# Substitutions in a minibinder against the UPF0102 protein DBY00_08450

The binder covers a surface made of a helix, neighbouring strands and the C-terminal loop of its target, the UPF0102 protein DBY00_08450 from Bacteroidota. Nonpolar side chains lie there among charged ones, and the 63-residue binder meets them with two helices. Nothing here is measured in a lab: the structures are computed, and every effect is judged from a prediction.

Target sequence, possibly one domain of the protein: MTIDEKKIISPSYALGIEGEDMAADYLSSSGYVILERRFRIHSIEIDIIASKGKELVFVEVKTRSSDFFASPESAVNVKKQKRMILAADYYVRERGIDAEIRFDIVSVVRNRDTEHISHIKNAFPPFV

Starting binder: VSDPDPRDDEEREARIDRAEDQVFADIRAKSLALRAANGGELSPEDQRELWREFRRRMAGIPP

Structure prediction before any mutation:
């Protein structure tokens, strides 16, 4: 380990690894129970599956280095939306869950000076 | 006994994909009609019904 290890590795490297951790911590502090992280089913990848009350929430985590304007289309495209809907169907059928399904984005903006989290609820309605 | 043909698997997957796309299209058309009748919003009851219909249709796609 070198003297510069804290400066070079810690801020940038930790933020790159911890974007999903930050999103999970944010959701937990907001009253969600984290059920799954980096869940894979039928070649579909879901970053976080969480519950709150009767809602089962499938979350896409987006980590960015700047606070660019991001449209919903650029966040989760139509093809990925369909795959997330399929994953939700598979998940609840396999587990016998009776829940109201919701799809969210958690945006994590991280850079040298700031860490900012935005929670976009109902980022895409499932059948639009 | 013959070996599984990768072409048969690809044809089955393509058939399933088309069936899934048709289910999505039909459910989206219903969603659009329901939202138009409700000021652009989809009520919680309507969303639950659309999900129930979607899941029923998906379970009916032949393997």

Each mutant is made from, and compared with, the best design so far, called the parent. All substitutions are in the binder, and residues numbered 82 or higher belong to the target.

## R35Y

Problem: Is the binder with R35Y predicted to be weaker or stronger?

Solution: Neither. On the binder's first helix, R35 rests against the target's V128, and tyrosine does the same. Binder L32 also reaches V128, while F24 loses L86. Either side chain seems able to cover the valine, and the parent stays.

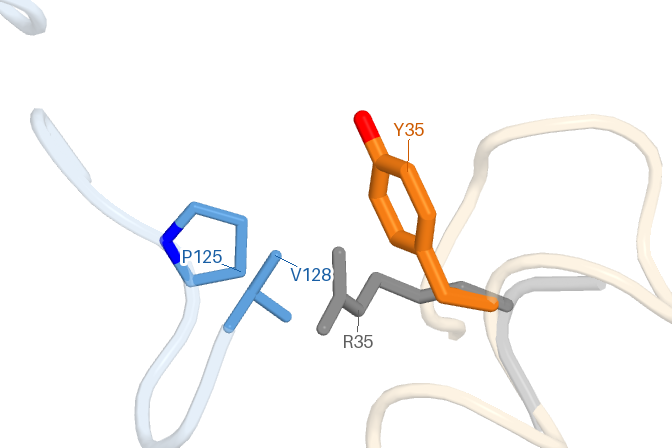
R35Y near target P125 and V128, with the old binder laid onto the new pose, the old side chain gray, the new one orange and target residues blue. In every panel, a dashed line is a polar contact in that particular model; the discussion ignores those that don't recur across predictions.

## F54R

Problem: Does the prediction tag the F54R mutant as better, worse or a tie?

Solution: Worse, by a wide margin. F54, on the second helix, lies against target I85, D89 and F127. The mutant cannot be placed reliably, so its contacts are unknown. Arginine could in principle pair with D89, but a charge probably suits the nonpolar I85 and F127 poorly.

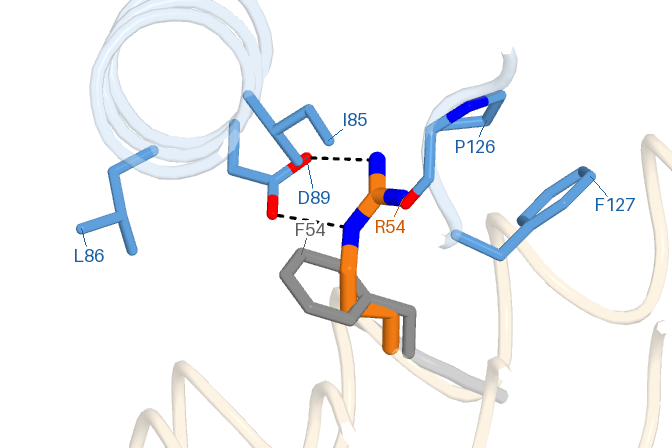
F54R with target I85, L86, D89, P126 and F127.

## F54M

Problem: What consequence does F54M have for predicted binding?

Solution: It becomes weaker. Methionine keeps the ring's contacts with target I85, D89 and F127. Elsewhere, binder R48 forms a salt bridge with D98, R55 forms one with D89 and touches R93, and E20 loses L86. The new charge pairs do not rescue the mutant, perhaps because a flexible chain fills this space less well than a flat ring.

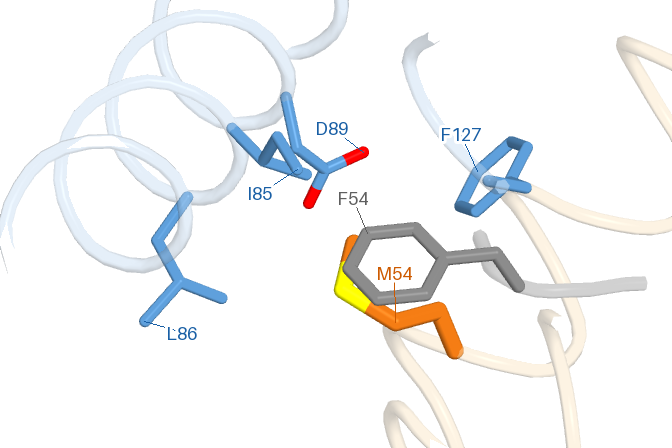
F54M with target I85, L86, D89 and F127.

## Q47L+F54M

Problem: Is Q47L+F54M expected to strengthen binding?

Solution: No, predicted binding stays about the same. On the second helix, Q47 only grazes target I101 and P126, whereas leucine settles against F127. M54 touches I85, L86, D89 and F127. Binder R55 gains R93, while E20 and F24 lose L86. Since F54M alone is worse, Q47L appears to make up the loss, plausibly by covering more of F127. Neither substitution is kept.

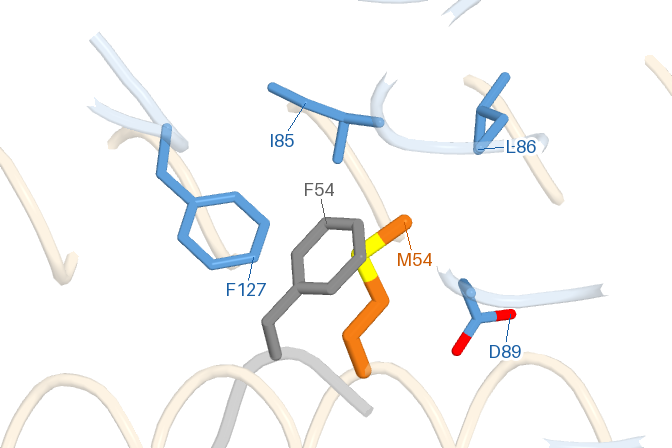
F54M in the double mutant, with target I85, L86, D89 and F127.

## R55S

Problem: Weaker or stronger in the prediction: the binder with R55S?

Solution: Stronger. R55, on the second helix, makes only glancing contact with target D89, V92 and I97. Serine donates a hydrogen bond to D89 and sits against R93. A short polar group seems to fit here, and it removes a positive charge from the neighbourhood of the target's arginine. This mutant becomes the parent.

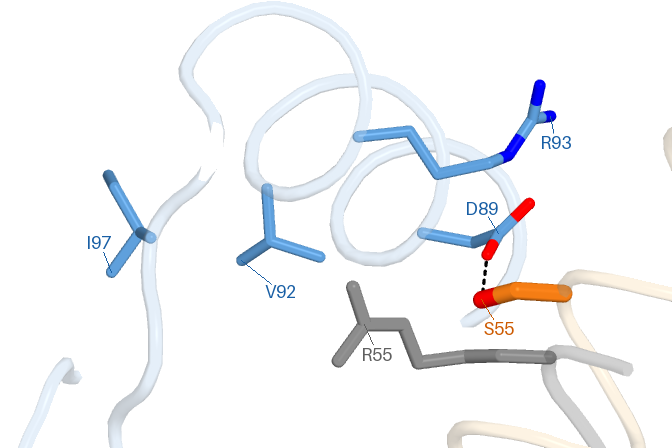
R55S with target D89, V92, R93 and I97.

## M58Y

Problem: Which predicted tag fits M58Y: better, worse or tie?

Solution: Worse. M58, late in the second helix, touches target L86. Tyrosine does too, but binder E20 loses L86 and S31 no longer nestles against F127. The large, rigid ring may nudge the binder out of its seat. Methionine stays in the parent.

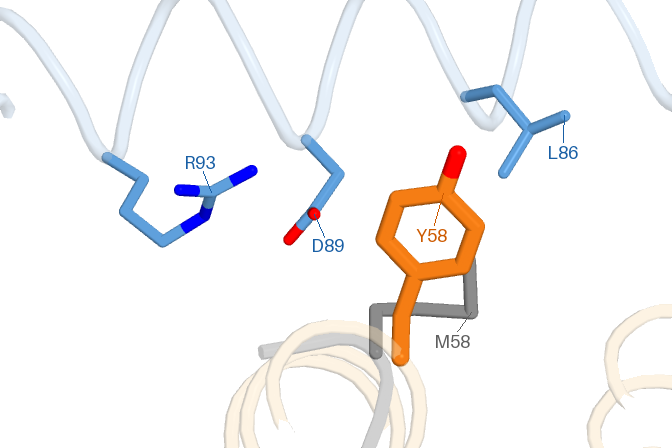
M58Y with target L86, D89 and R93.

## F24S

Problem: What does F24S do to modelled binding?

Solution: It becomes much weaker. From the first helix, F24 spans K82, I85 and L86 on the target helix. Serine reaches only K82. A small polar side chain presumably leaves the two nonpolar residues poorly covered, giving up the benefit of shielding them from water.

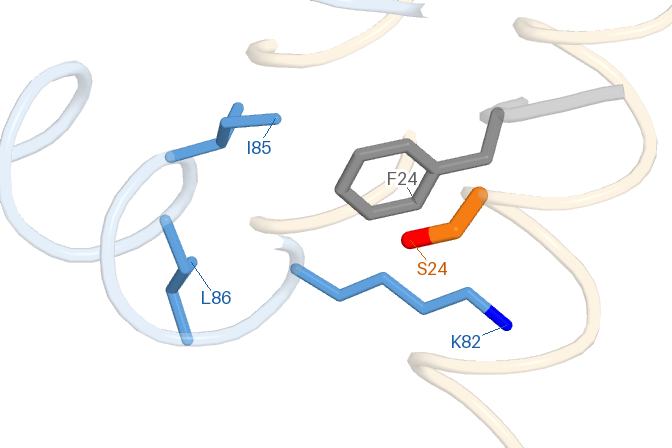
F24S with target K82, I85 and L86.

## F54H

Problem: Does F54H strengthen predicted binding?

Solution: No, it is predicted to be far weaker. In this parent F54 touches target I85, L86, D89 and F127, and histidine retains only D89 and F127. The surroundings shift: binder F24 trades L86 for F127, S31 loses its packing against F127, W51 reaches A88, and R35 hydrogen-bonds to the P126 backbone. A ring alone is apparently not enough when it is smaller and more polar.

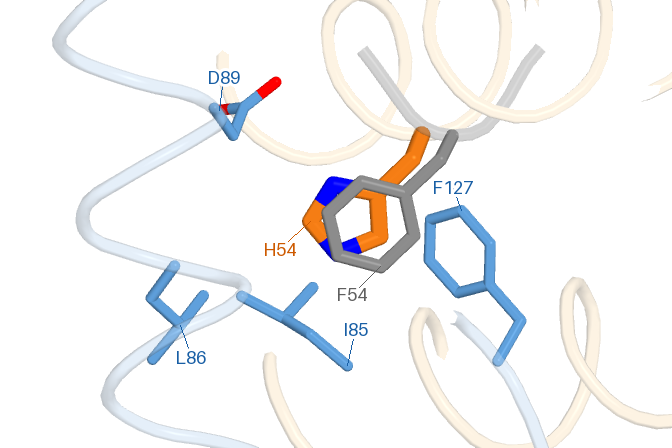
F54H with target I85, L86, D89 and F127.

## P44L+Q47K

Problem: Should the binder with P44L+Q47K be weaker or stronger, as modelled?

Solution: Stronger. P44, early in the second helix, has no lasting contact with the target, while leucine leans against E100 on a strand. Q47 brushes I101 and P126, and lysine finds no consistent partner. The added leucine contact is a plausible cause, but neither substitution is tried alone, so the credit belongs to the pair. Both join R55S in the new parent.

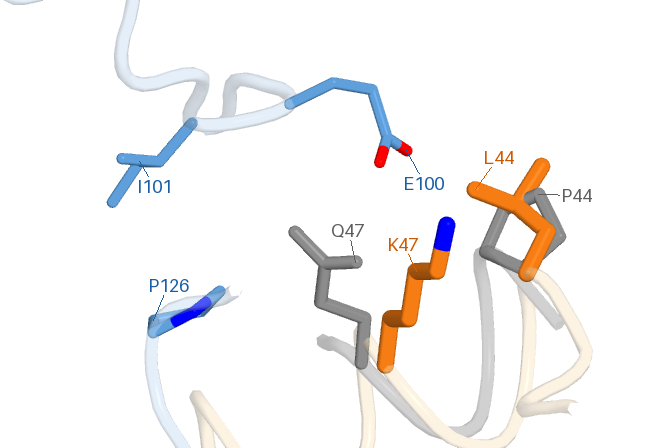
P44L+Q47K with target E100, I101 and P126.

## F24L+R48H

Problem: Is F24L+R48H predicted to be better, worse or a tie?

Solution: A tie. Like F24, leucine touches target K82 and I85, but it swaps L86 for F127, and binder F54 picks up L86. On the second helix, R48 loses its salt bridge with E100 on becoming histidine. This suggests that leucine can do the nonpolar job at 24 and that the salt bridge is dispensable, although opposing effects could cancel. The parent is unchanged.

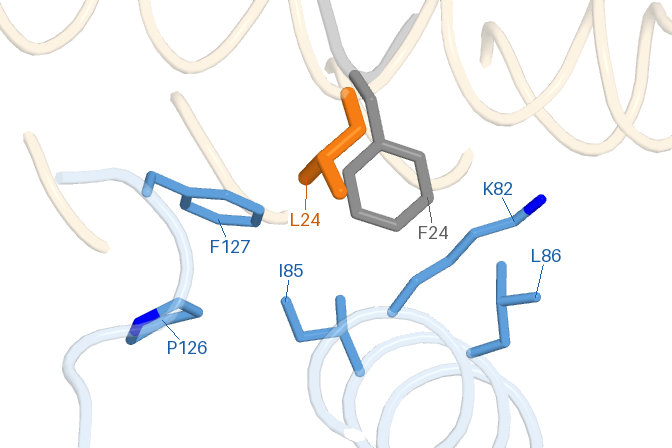
F24L in the double mutant, with target K82, I85, L86, P126 and F127.

## E20D+S31K

Problem: What is the computed consequence of E20D+S31K?

Solution: Predicted binding becomes far weaker. On the parent's first helix, E20 touches target L86, and S31 tucks against F127 while hydrogen-bonding to its backbone. The mutant yields no trustworthy arrangement on the target. Aspartate shortens the reach at 20, and lysine puts a long charged chain in place of a small hydroxyl at 31. Either or both could be responsible.

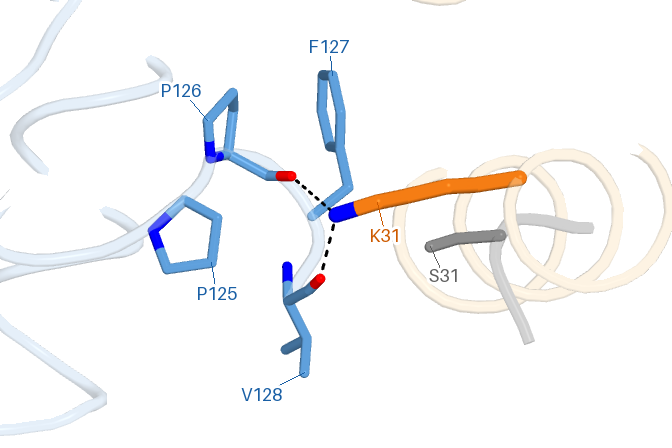
S31K in the double mutant, with target P125, P126, F127 and V128.

## F54Y

Problem: Does modelled binding grow stronger with F54Y?

Solution: No, the prediction is much weaker. Tyrosine meets target I85, D89 and F127 just as phenylalanine does. However, binder E20, F24 and M58 all lose L86, and F24 gains F127. The added hydroxyl may be hard to accommodate, disturbing the packing around L86. Together with the arginine, methionine and histidine mutants, this points to a need for both phenylalanine's shape and its nonpolar character.

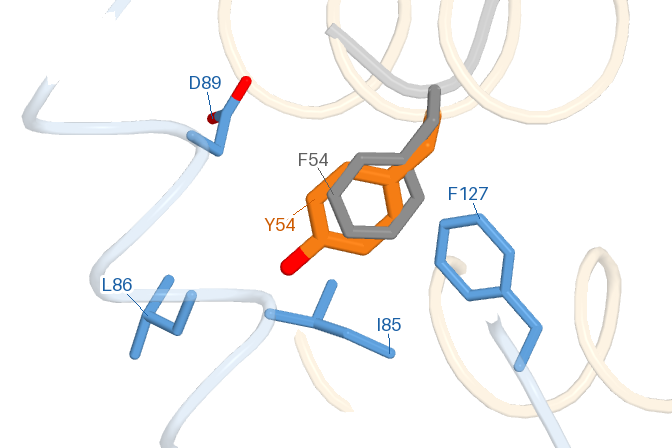
F54Y with target I85, L86, D89 and F127.

## L50W

Problem: Does L50W give a weaker or a stronger predicted binder?

Solution: Much weaker. L50, on the second helix, lies against target F127. Tryptophan touches P126 as well, but binder R28 loses F127. The bulky side chain probably crowds the space that the two binder helices form around this target ring, so reaching another residue brings no net benefit.

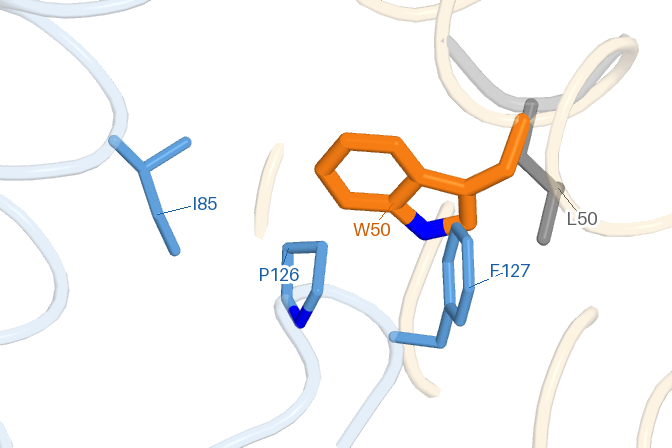
L50W with target I85, P126 and F127.

## M58I

Problem: Better, worse or tie: how is M58I predicted to fare?

Solution: Better. Isoleucine keeps methionine's contact with target L86. Nearby, binder F54 gains L86 and S55 adds a hydrogen bond to R93. A compact, branched side chain may let this end of the helix sit closer, which would also fit the poorer result with bulky tyrosine. M58I is carried forward with P44L+Q47K+R55S.

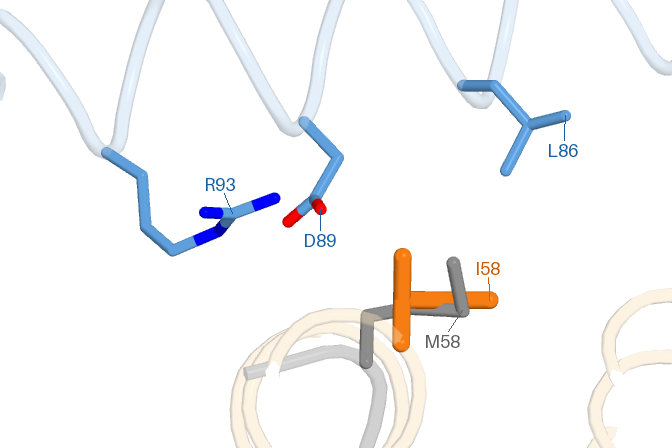
M58I with target L86, D89 and R93.

## S31Y+I58V

Problem: What effect is S31Y+I58V expected to have on binding?

Solution: Predicted binding falls sharply. Tyrosine still touches target F127 but lacks the serine's hydrogen bond to its backbone, and valine still touches L86. Binder D17 and E20 lose their salt bridges with K82, W51 loses F103, and F24 gains V128. A large ring at 31 could displace the first helix, though the smaller side chain at 58 may contribute too. Neither is kept.

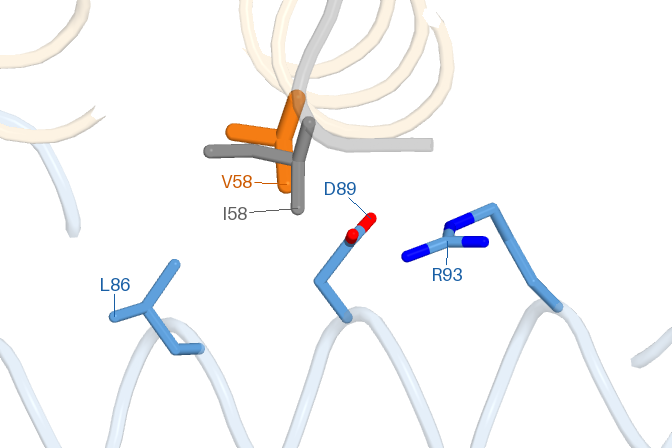
I58V in the double mutant, with target L86, D89 and R93.

## R28L

Problem: Is stronger binding predicted for R28L?

Solution: No, predicted binding is far weaker. R28, on the first helix, lies along target F127, whereas leucine touches V128 instead. Arginine's long chain and flat charged tip can both sit well against an aromatic ring, and its charge may also suit the target's nearby C-terminus. Leucine has neither the reach nor the charge, which may explain the loss.

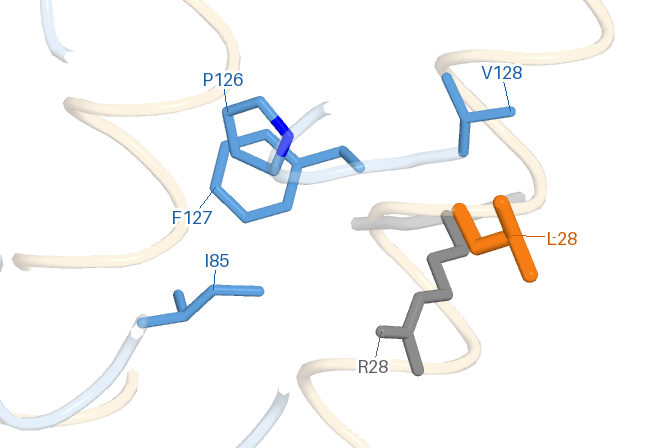
R28L with target I85, P126, F127 and V128.

## L50I+S55D

Problem: Weaker or stronger, by prediction: the binder with L50I+S55D?

Solution: Far weaker. In the parent, L50 touches target F127, and S55 hydrogen-bonds to D89 and R93. The mutant's position on the target is too uncertain to read contacts from. Aspartate would bring a negative charge close to D89, and isoleucine's branching could alter the fit against F127, but the two effects cannot be separated. The parent stays.

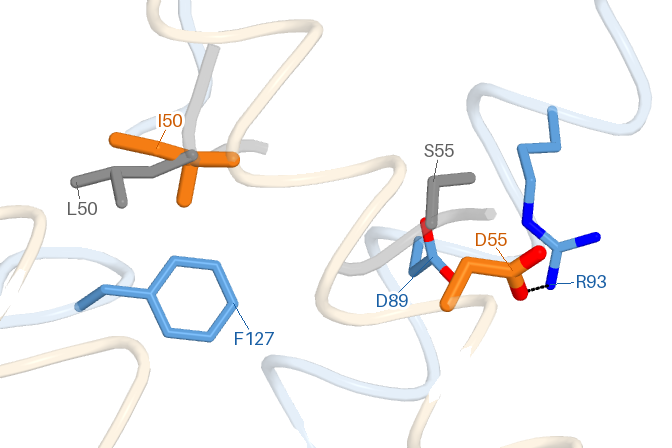
L50I+S55D with target D89, R93 and F127.

## The resulting design

The best design overall carries P44L+Q47K+R55S+M58I. It is predicted to bind far better than the starting binder, and its interface is modelled with confidence.

Final binder: VSDPDPRDDEEREARIDRAEDQVFADIRAKSLALRAANGGELSLEDKRELWREFSRRIAGIPP

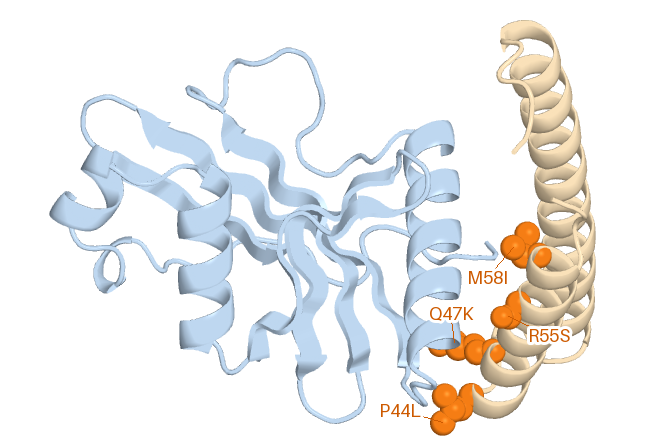
The whole final complex, with the target pale blue, the binder pale orange and side chains that differ from the start as orange spheres.

## What this target wants from a binder

The predictions favor close nonpolar cover over I85 and L86 on the target helix and F127 in its terminal loop. Binder position 54 bridges these and does best with phenylalanine. Position 24 needs a large nonpolar side chain, with leucine tolerated alongside R48H, and isoleucine is the best tried at 58. Around target F127, the favored set is R28, S31 and L50, although the evidence for serine comes only from double mutants. Binder W51 also touches a broad patch, from I85 to I101, F103 and F127, but is never varied.

At the polar rim, the predictions favor serine at binder position 55, where it hydrogen-bonds to target D89 and R93, and L44 together with K47. Binder D17, E20 and D21 pair with target K82 in the final model, though their individual worth is untested. Position 35 accepts arginine or tyrosine.

The changes to avoid, as predicted, are polar or charged groups at 54, serine at 24, leucine at 28 and bulky rings at 50 or 58. Large side chains at 31 and aspartate at 55 are suspect too, but appear only with other substitutions. A new contact at the edge is no guarantee of improvement when the fit around target I85, L86 and F127 suffers.